Mutational analysis of a minibinder against a DUF2173 family protein

Target, a DUF2173 family protein: MANLDKLLQIKGVFAAGEFSDDGKLVAYKGDITEEEAAMAAEMCAANNAMAKMQADGYTAFSGKEWTPLVGWALTGPKYSVCVVGNVGVFVKNDEVSFNEVFKALREEAGK

Starting minibinder: MDPDLGEIIEEAIELADEAADDDDDVAVPVLLDPDPDDPEYRYAATVYFKGGEPPAVNLLIAEKN

Predicted structure:
Amino acid sequence: MANLDKLLQIKGVFAAGEFSDDGKLVAYKGDITEEEAAMAAEMCAANNAMAKMQADGYTAFSGKEWTPLVGWALTGPKYSVCVVGNVGVFVKNDEVSFNEVFKALREEAGK
Amino acid sequence: MDPDLGEIIEEAIELADEAADDDDDVAVPVLLDPDPDDPEYRYAATVYFKGGEPPAVNLLIAEKN
């Protein structure tokens, strides 16, 4: 299981979670409600599926390999969601290093 | 990851804005190759423009192999 406390120590990360392939919340910590975490789990699982479809499309279009996916980010004006595998975080855009976040996510998702 | 992902996101917005013809509500896919000789990763983004709002970005990261 991912170490959510470790993810929360990263500057700018205010919530972290782990979800199942079918979008069930496994665990969460941070500044979100359980209801918000459950909705995020469903949305992240759906976006994982879309990201895989997009990678296949980019492979066919470009002739270059776009798999395996490392992960993805969905960035709004102030906040972002970053996911690797079945582990995700919510971050504040003006405080975060996305590179640090993805490095940590890769470490935790590989467990 | 060697390239700064925050800079990649900003580059994606700039490229998508140049490619968009002017319509308010549009999604623009952008393929990014910030270092074609050495990166371990490929990047693609979909940039979502909605009139009156800052854009949103969905960045994908894939391994090169």
């Amino acid at each position: 299981m991912a170490n959510l406390d470790k993810l929360l120590q990263i500057k700018g990360v205010f919530a972290a979670g782990e979800f199942s392939d079918d979008g069930k919340l496994v665990a969460y910590k941070g500044d979100i409600t359980e209801e918000e975490a459950a909705m995020a789990a469903e949305m992240c699982a759906a976006n994982n599926a879309m990201a895989k479809m997009q990678a296949d499309g980019y492979t066919a279009f470009s002739g270059k390999e776009w798999t395996p996916l490392v992960g993805w980010a969905l960035t709004g004006p102030k906040y972002s969601v970053c996911v690797v595998g079945n582990v995700g975080v919510f971050v504040k855009n003006d405080e975060v290093s996305f590179n640090e976040v993805f490095k940590a996510l890769r470490e935790e998702a590989g467990k | 990851m060697d390239p700064d992902l925050g800079e990649i996101i900003e580059e994606a917005i700039e490229l998508a804005d140049e490619a968009a013809d002017d319509d308010d509500d549009v999604a623009v896919p952008v393929l990014l190759d910030p270092d074609p000789d050495d990166p371990e990763y490929r990047y693609a983004a979909t940039v979502y423009f909605k009139g009156g709002e800052p854009p949103a970005v969905n960045l994908l990261i894939a391994e090169k192999n």

All structures and effects described here were computationally predicted rather than measured.

1. The binder mutations A62→G and E63→P left predicted affinity about unchanged, and the starting design remained the parent sequence. In the binder's third strand, glycine gave up most of the packing against target W66. Proline lost a backbone hydrogen bond to target P68 and a salt bridge to R106, but lay against target W66, T67 and P68, which may have compensated.

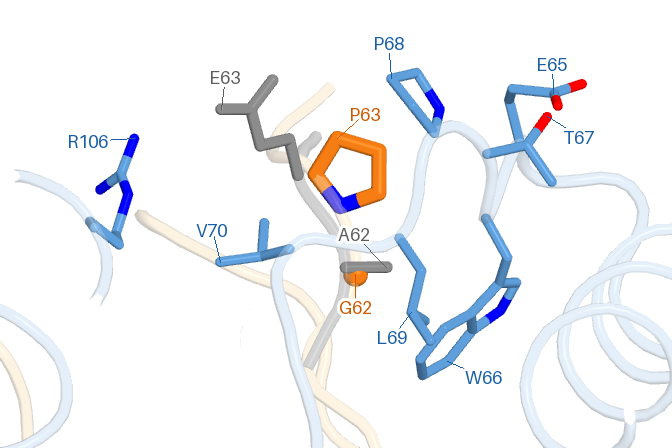
E63→P and A62→G beside target residues E65 to V70 and R106, with old side chains gray, new ones orange and target residues blue. Each close-up shows one of several predicted models, with close polar atoms joined by dashes; the discussion ignores those that don't recur across predictions.

2. A56→G with E63→I gave a much poorer predicted binder. Binder position 56 only grazed target T75 in either form. Isoleucine kept the backbone bond to target P68 but could not pair with R106. Since that salt bridge had also disappeared in round 1 without a net penalty, the contacts did not fully explain the decline.

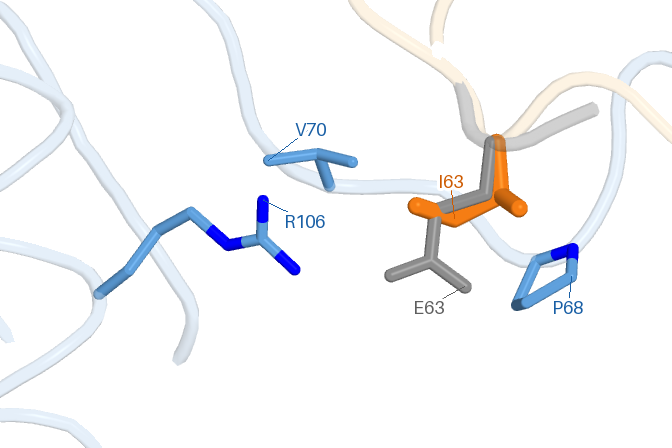
E63→I with target P68, V70 and R106.

3. D4→L and Y43→H were together expected to reduce affinity greatly. Position 4, in the binder's N-terminal loop, stayed in marginal contact with target N99, as did position 43, in the second strand, with target W66. These contacts offered no explanation for the result.

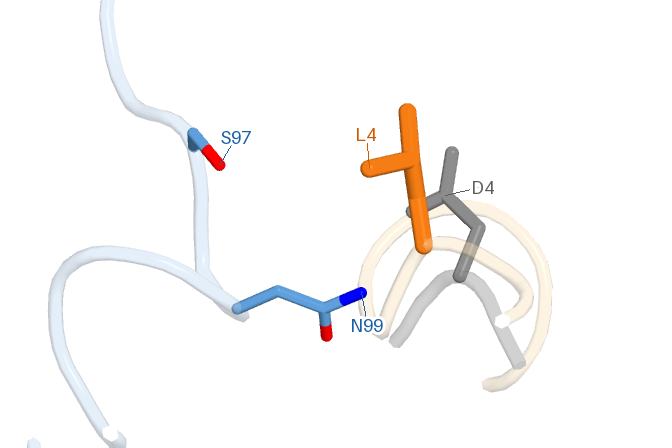
D4→L near target S97 and N99.

4. The variant carrying I9→V and A44→L came out far behind in the prediction. In the binder's first helix, the shorter valine no longer reached target F98, and binder M1 and L5 lost backbone hydrogen bonds to target N99. Leucine met the same target residues as alanine, Y58 and W66. A loosened helix or crowding at the second strand could have been responsible.

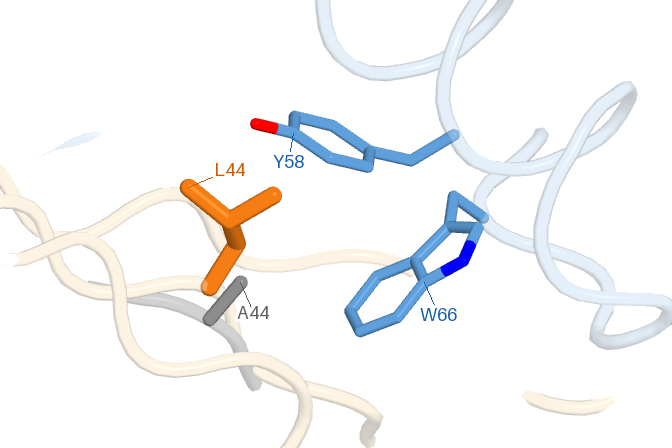
A44→L with target Y58 and W66.

5. With K50→R and N58→D, the design was expected to be a weaker binder. Binder position 50 had no persistent target contact before or after, and aspartate preserved the third strand's packing against target L74. A charge beside this hydrophobic residue may have been unfavorable, although neither mutation was tested alone.

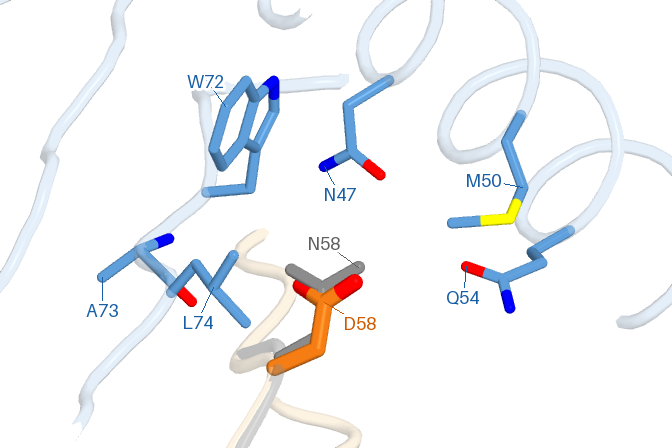
N58→D among target N47, M50, Q54, W72, A73 and L74.

6. Combining D4→P with E63→D produced a poorer predicted binder. The shorter aspartate retained the salt bridge to target R106 but lost the backbone bond to P68 and the packing against V70. The binder's N-terminal contacts also shifted, with L5 engaging target V96 while M1 and P3 lost hydrogen bonds to target N99. Either region might have accounted for the cost.

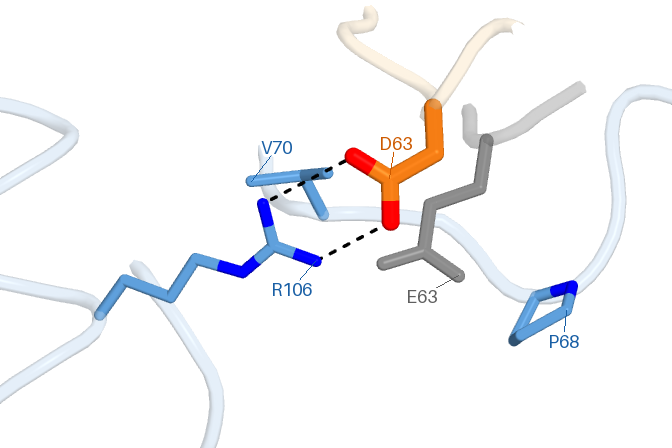
E63→D with target P68, V70 and R106.

7. Y41→E and L60→K fell far behind the parent sequence in the prediction. Glutamate replaced tyrosine's hydrogen bond to target R106 with a salt bridge but gave up contact with V70. On the third strand, lysine exchanged leucine's packing against target Y58 for a hydrogen bond to Q54. The new polar interactions probably did not repay the lost hydrophobic contact.

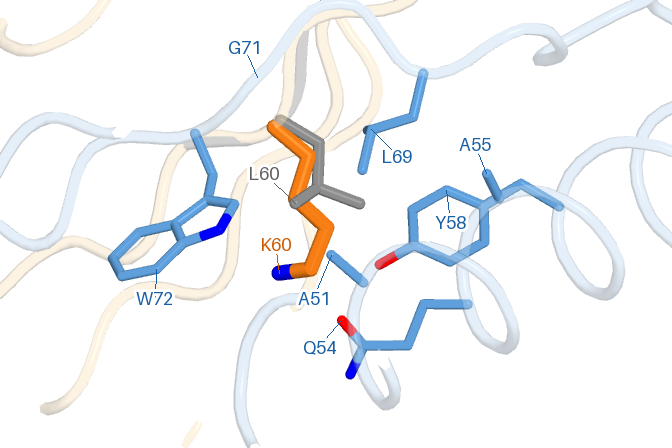
L60→K amid target residues including A51, Q54, Y58 and L69.

8. The pair N58→I and E63→D was expected to reduce affinity. Isoleucine rested against target L74, as asparagine had. In contrast to round 6, aspartate kept the backbone bond to target P68 and lost the R106 salt bridge. It appeared too short to maintain both, though its share of the decline was not isolated.

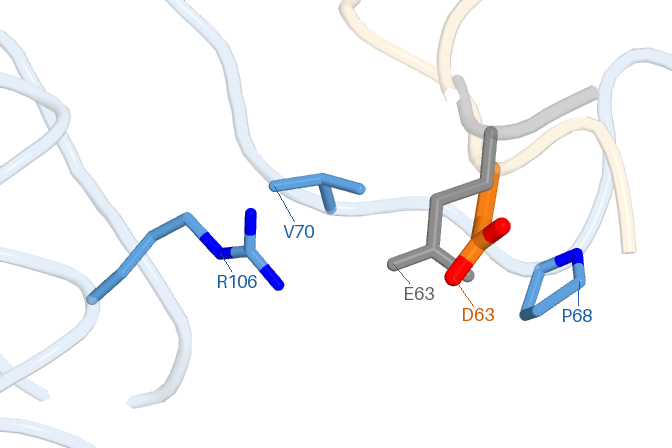
E63→D alongside target P68, V70 and R106.

9. L5→K together with I9→S yielded a far poorer predicted binder. In the parent sequence, both helix residues lay against target F98, and L5 also contacted target N99 and F102. The variant could not be placed reliably on the target, plausibly because polar side chains were ill suited to covering two phenylalanines.

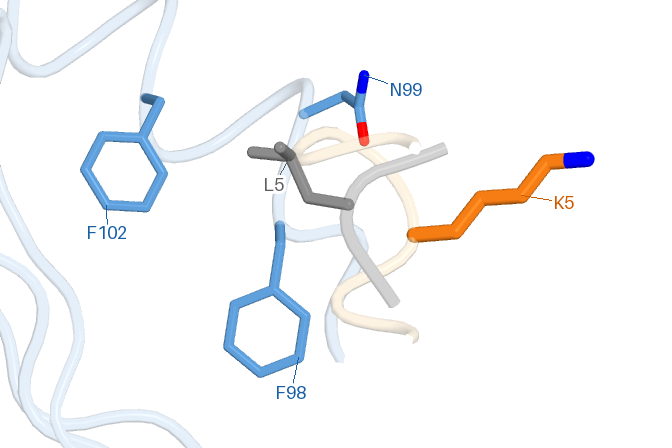
L5→K, with the variant superimposed on the parent's pose, near target F98, N99 and F102.

10. G6→Y and D33→E came out behind in the prediction. Tyrosine added packing against target F98 and a hydrogen bond to the N93 backbone, while binder loop position 33 still only brushed target K64. Binder L5 lost its packing against target N99 and binder M1 disengaged, suggesting that the ring was accommodated at its neighbors' expense.

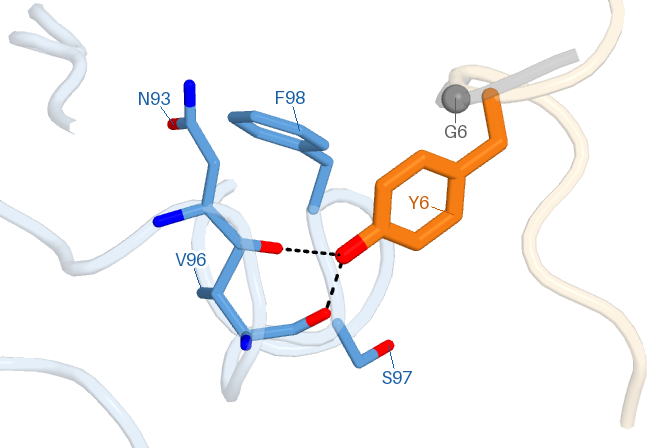
G6→Y with target N93, V96, S97 and F98.

11. A design bearing A45→Y and I61→L was expected to be a much weaker binder. Binder I61 had formed backbone bonds with target V70 and G71 and packed against V70 and F102, whereas A45 had scarcely reached target Y58. No dependable binding geometry emerged, so added bulk at position 45 and altered branching at position 61 both remained possible causes.

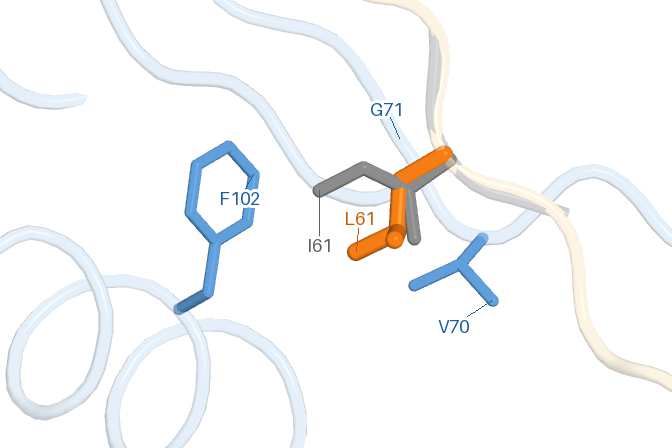
I61→L with target V70, G71 and F102.

12. L5→Y with P54→G was expected to reduce affinity sharply. Leucine had covered target F98 and F102, and proline, on the third strand, had rested against target P77. The variant's placement was again uncertain. Tyrosine may have fitted the leucine site badly, or glycine may have made the strand too flexible.

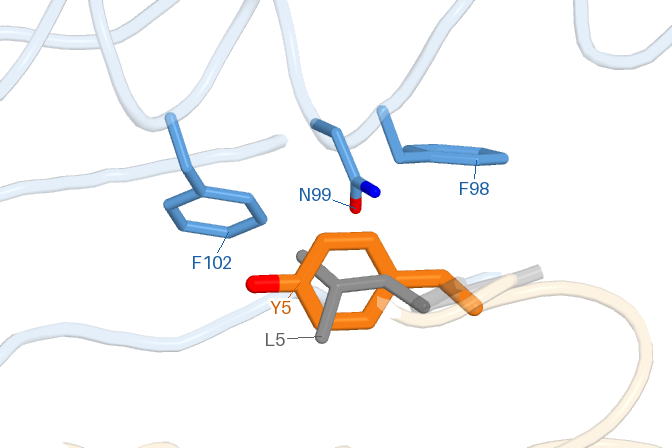
L5→Y with target F98, N99 and F102.

13. P55→S and I61→H made a much poorer predicted binder. Serine only skimmed target T75, G76 and P77, and neighboring binder P54 lost its packing against P77. Histidine maintained the backbone pairing with target V70 and G71 but no longer packed against F102. Together with round 11, this suggested a preference for isoleucine's shape and hydrophobicity.

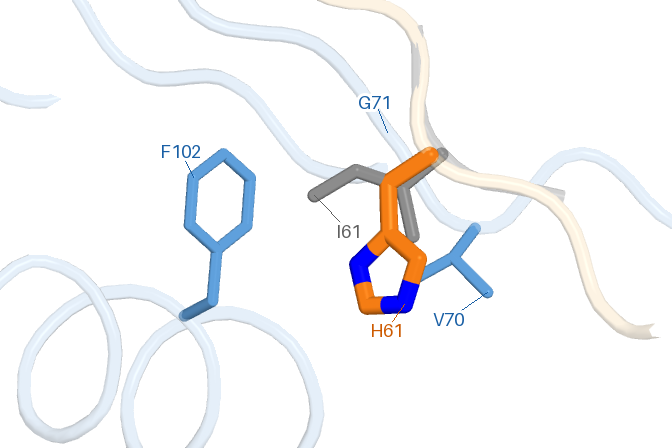
I61→H with target V70, G71 and F102.

14. G6→R and D22→P were expected to enhance affinity, and the variant became the parent sequence. Where glycine had barely reached target F98, arginine packed against the ring and hydrogen-bonded to the backbones of target N93 and V96. Unlike tyrosine in round 10, it came with no loss of neighboring contacts, perhaps owing to its flexibility. Binder loop position 22 had no stable target contact, though an indirect contribution from proline could not be excluded.

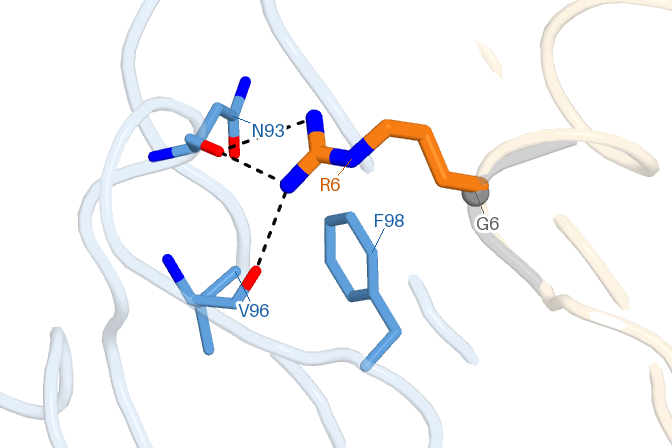
G6→R with target N93, V96 and F98.

15. V57→H and A62→W came out far behind the new parent sequence in the prediction. Histidine kept the backbone pairing with target T75 and added packing there. Tryptophan extended alanine's contacts with target W66 and L69 to A55, Y58 and P68. These richer contacts did not explain the outcome, although the bulk may have strained the strand pairing.

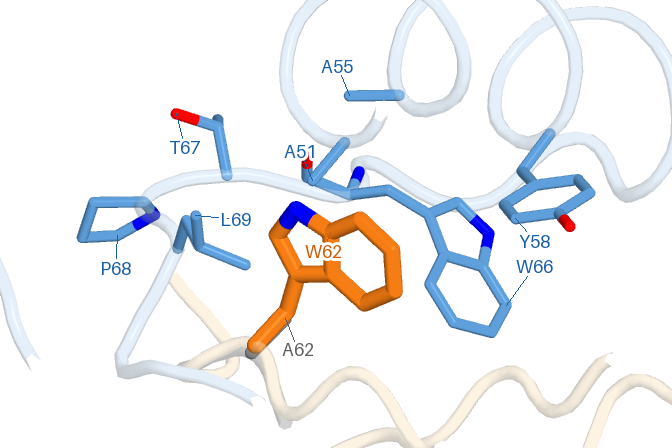
A62→W among target residues including A55, Y58, W66, P68 and L69.

16. Introducing L60→K and A62→E was expected to give a much weaker binder. Lysine again hydrogen-bonded to target Q54, this time losing contact with A51. Glutamate contacted target W66 and T67 instead of W66 and L69, and binder L31 separated from target Y58 and W66. As in round 7, charge seemed poorly tolerated on this largely hydrophobic surface.

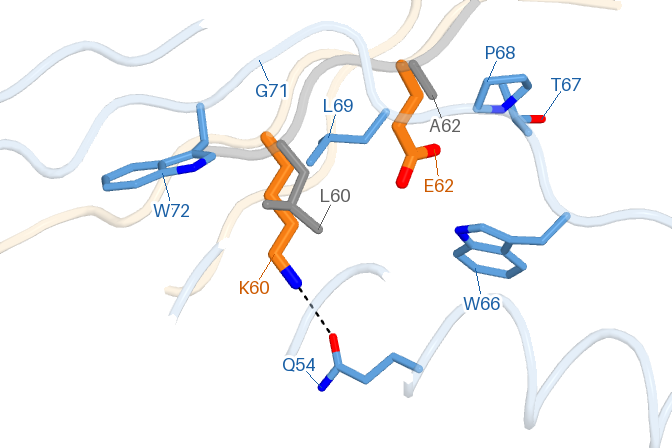
L60→K and A62→E with target residues including Q54, W66, T67 and L69.

17. V57→A plus N58→M resulted in a poorer predicted binder. Alanine retained the backbone pairing with target T75 but lost a second hydrogen bond to it. Methionine spread across target N47, A51, Q54 and W72, giving up asparagine's hydrogen bond to N47 and its packing against L74. With rounds 5 and 8, this hinted that a small, neutral polar residue suited binder position 58.

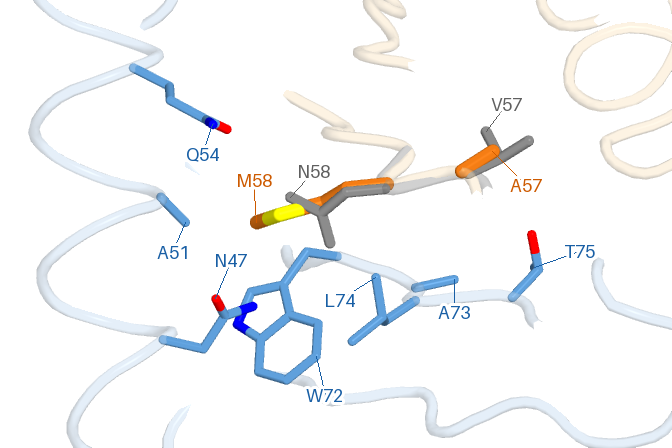
N58→M and V57→A with target N47, A51, Q54 and W72 to T75.

18. M1→S and P55→V came out ahead in the prediction and were retained. Serine made no lasting target contact, whereas methionine had engaged target N99 and F102. Valine lightly touched target T75, G76 and P77, where proline had grazed only T75, and binder P54 lost its packing against P77. The contacts did not account for the gain, but suggested that those of M1 and P54 were dispensable.

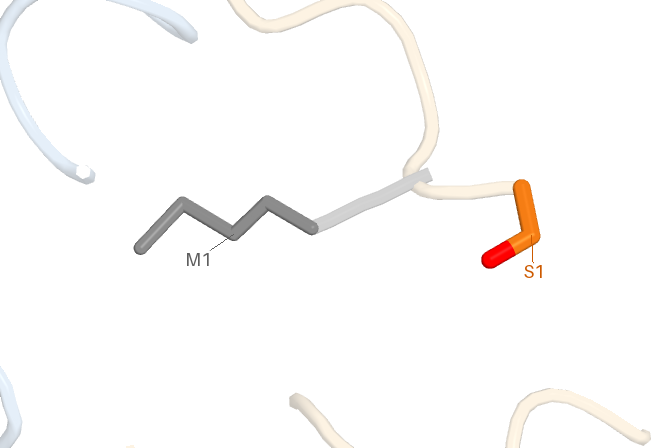
M1→S, with the previous binder superimposed on the new pose and no target residue near enough to show.

The best predicted binder overall combined M1→S, G6→R, D22→P and P55→V: SDPDLREIIEEAIELADEAADPDDDVAVPVLLDPDPDDPEYRYAATVYFKGGEPVAVNLLIAEKN

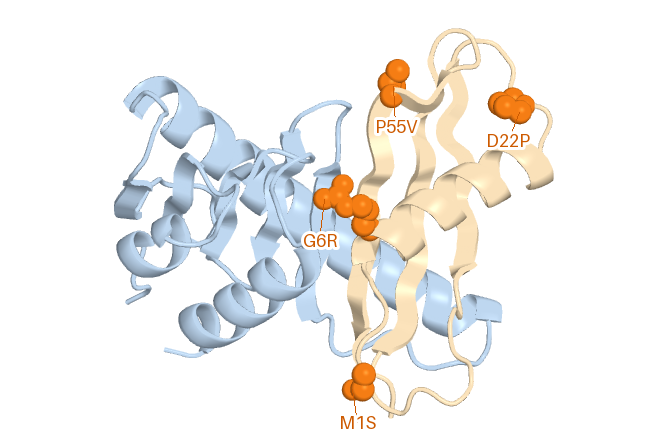
The final complex, with the target pale blue, the binder pale orange and side chains that differ from the start as orange spheres.

The predictions favored a binder whose third strand paired with the target backbone, joining binder V57, L59, I61 and E63 to target T75, A73, V70/G71 and P68, respectively. Hydrophobic side chains flanked this pairing: binder L5 against target F98 and F102, binder I61 against target V70 and F102, and binder L60 against target A51 and L69. Binder L31 and the small A44 and A62 covered the patch formed by target Y58 and W66. The favored polar residues were arginine at binder position 6, reaching the backbones of target N93 and V96, and asparagine at 58, bonding to target N47. Binder Y41 and E63 engaged target R106, although proline was tolerated at 63 alongside A62→G.

The predictions disfavored variants with polar residues at binder positions 5 and 9, charge at 60 or 62, bulk at 44 or 62, or a replacement for I61, and extra contacts alone did not ensure higher predicted affinity. Because mutations were always made in pairs, these single-position preferences remained inferences.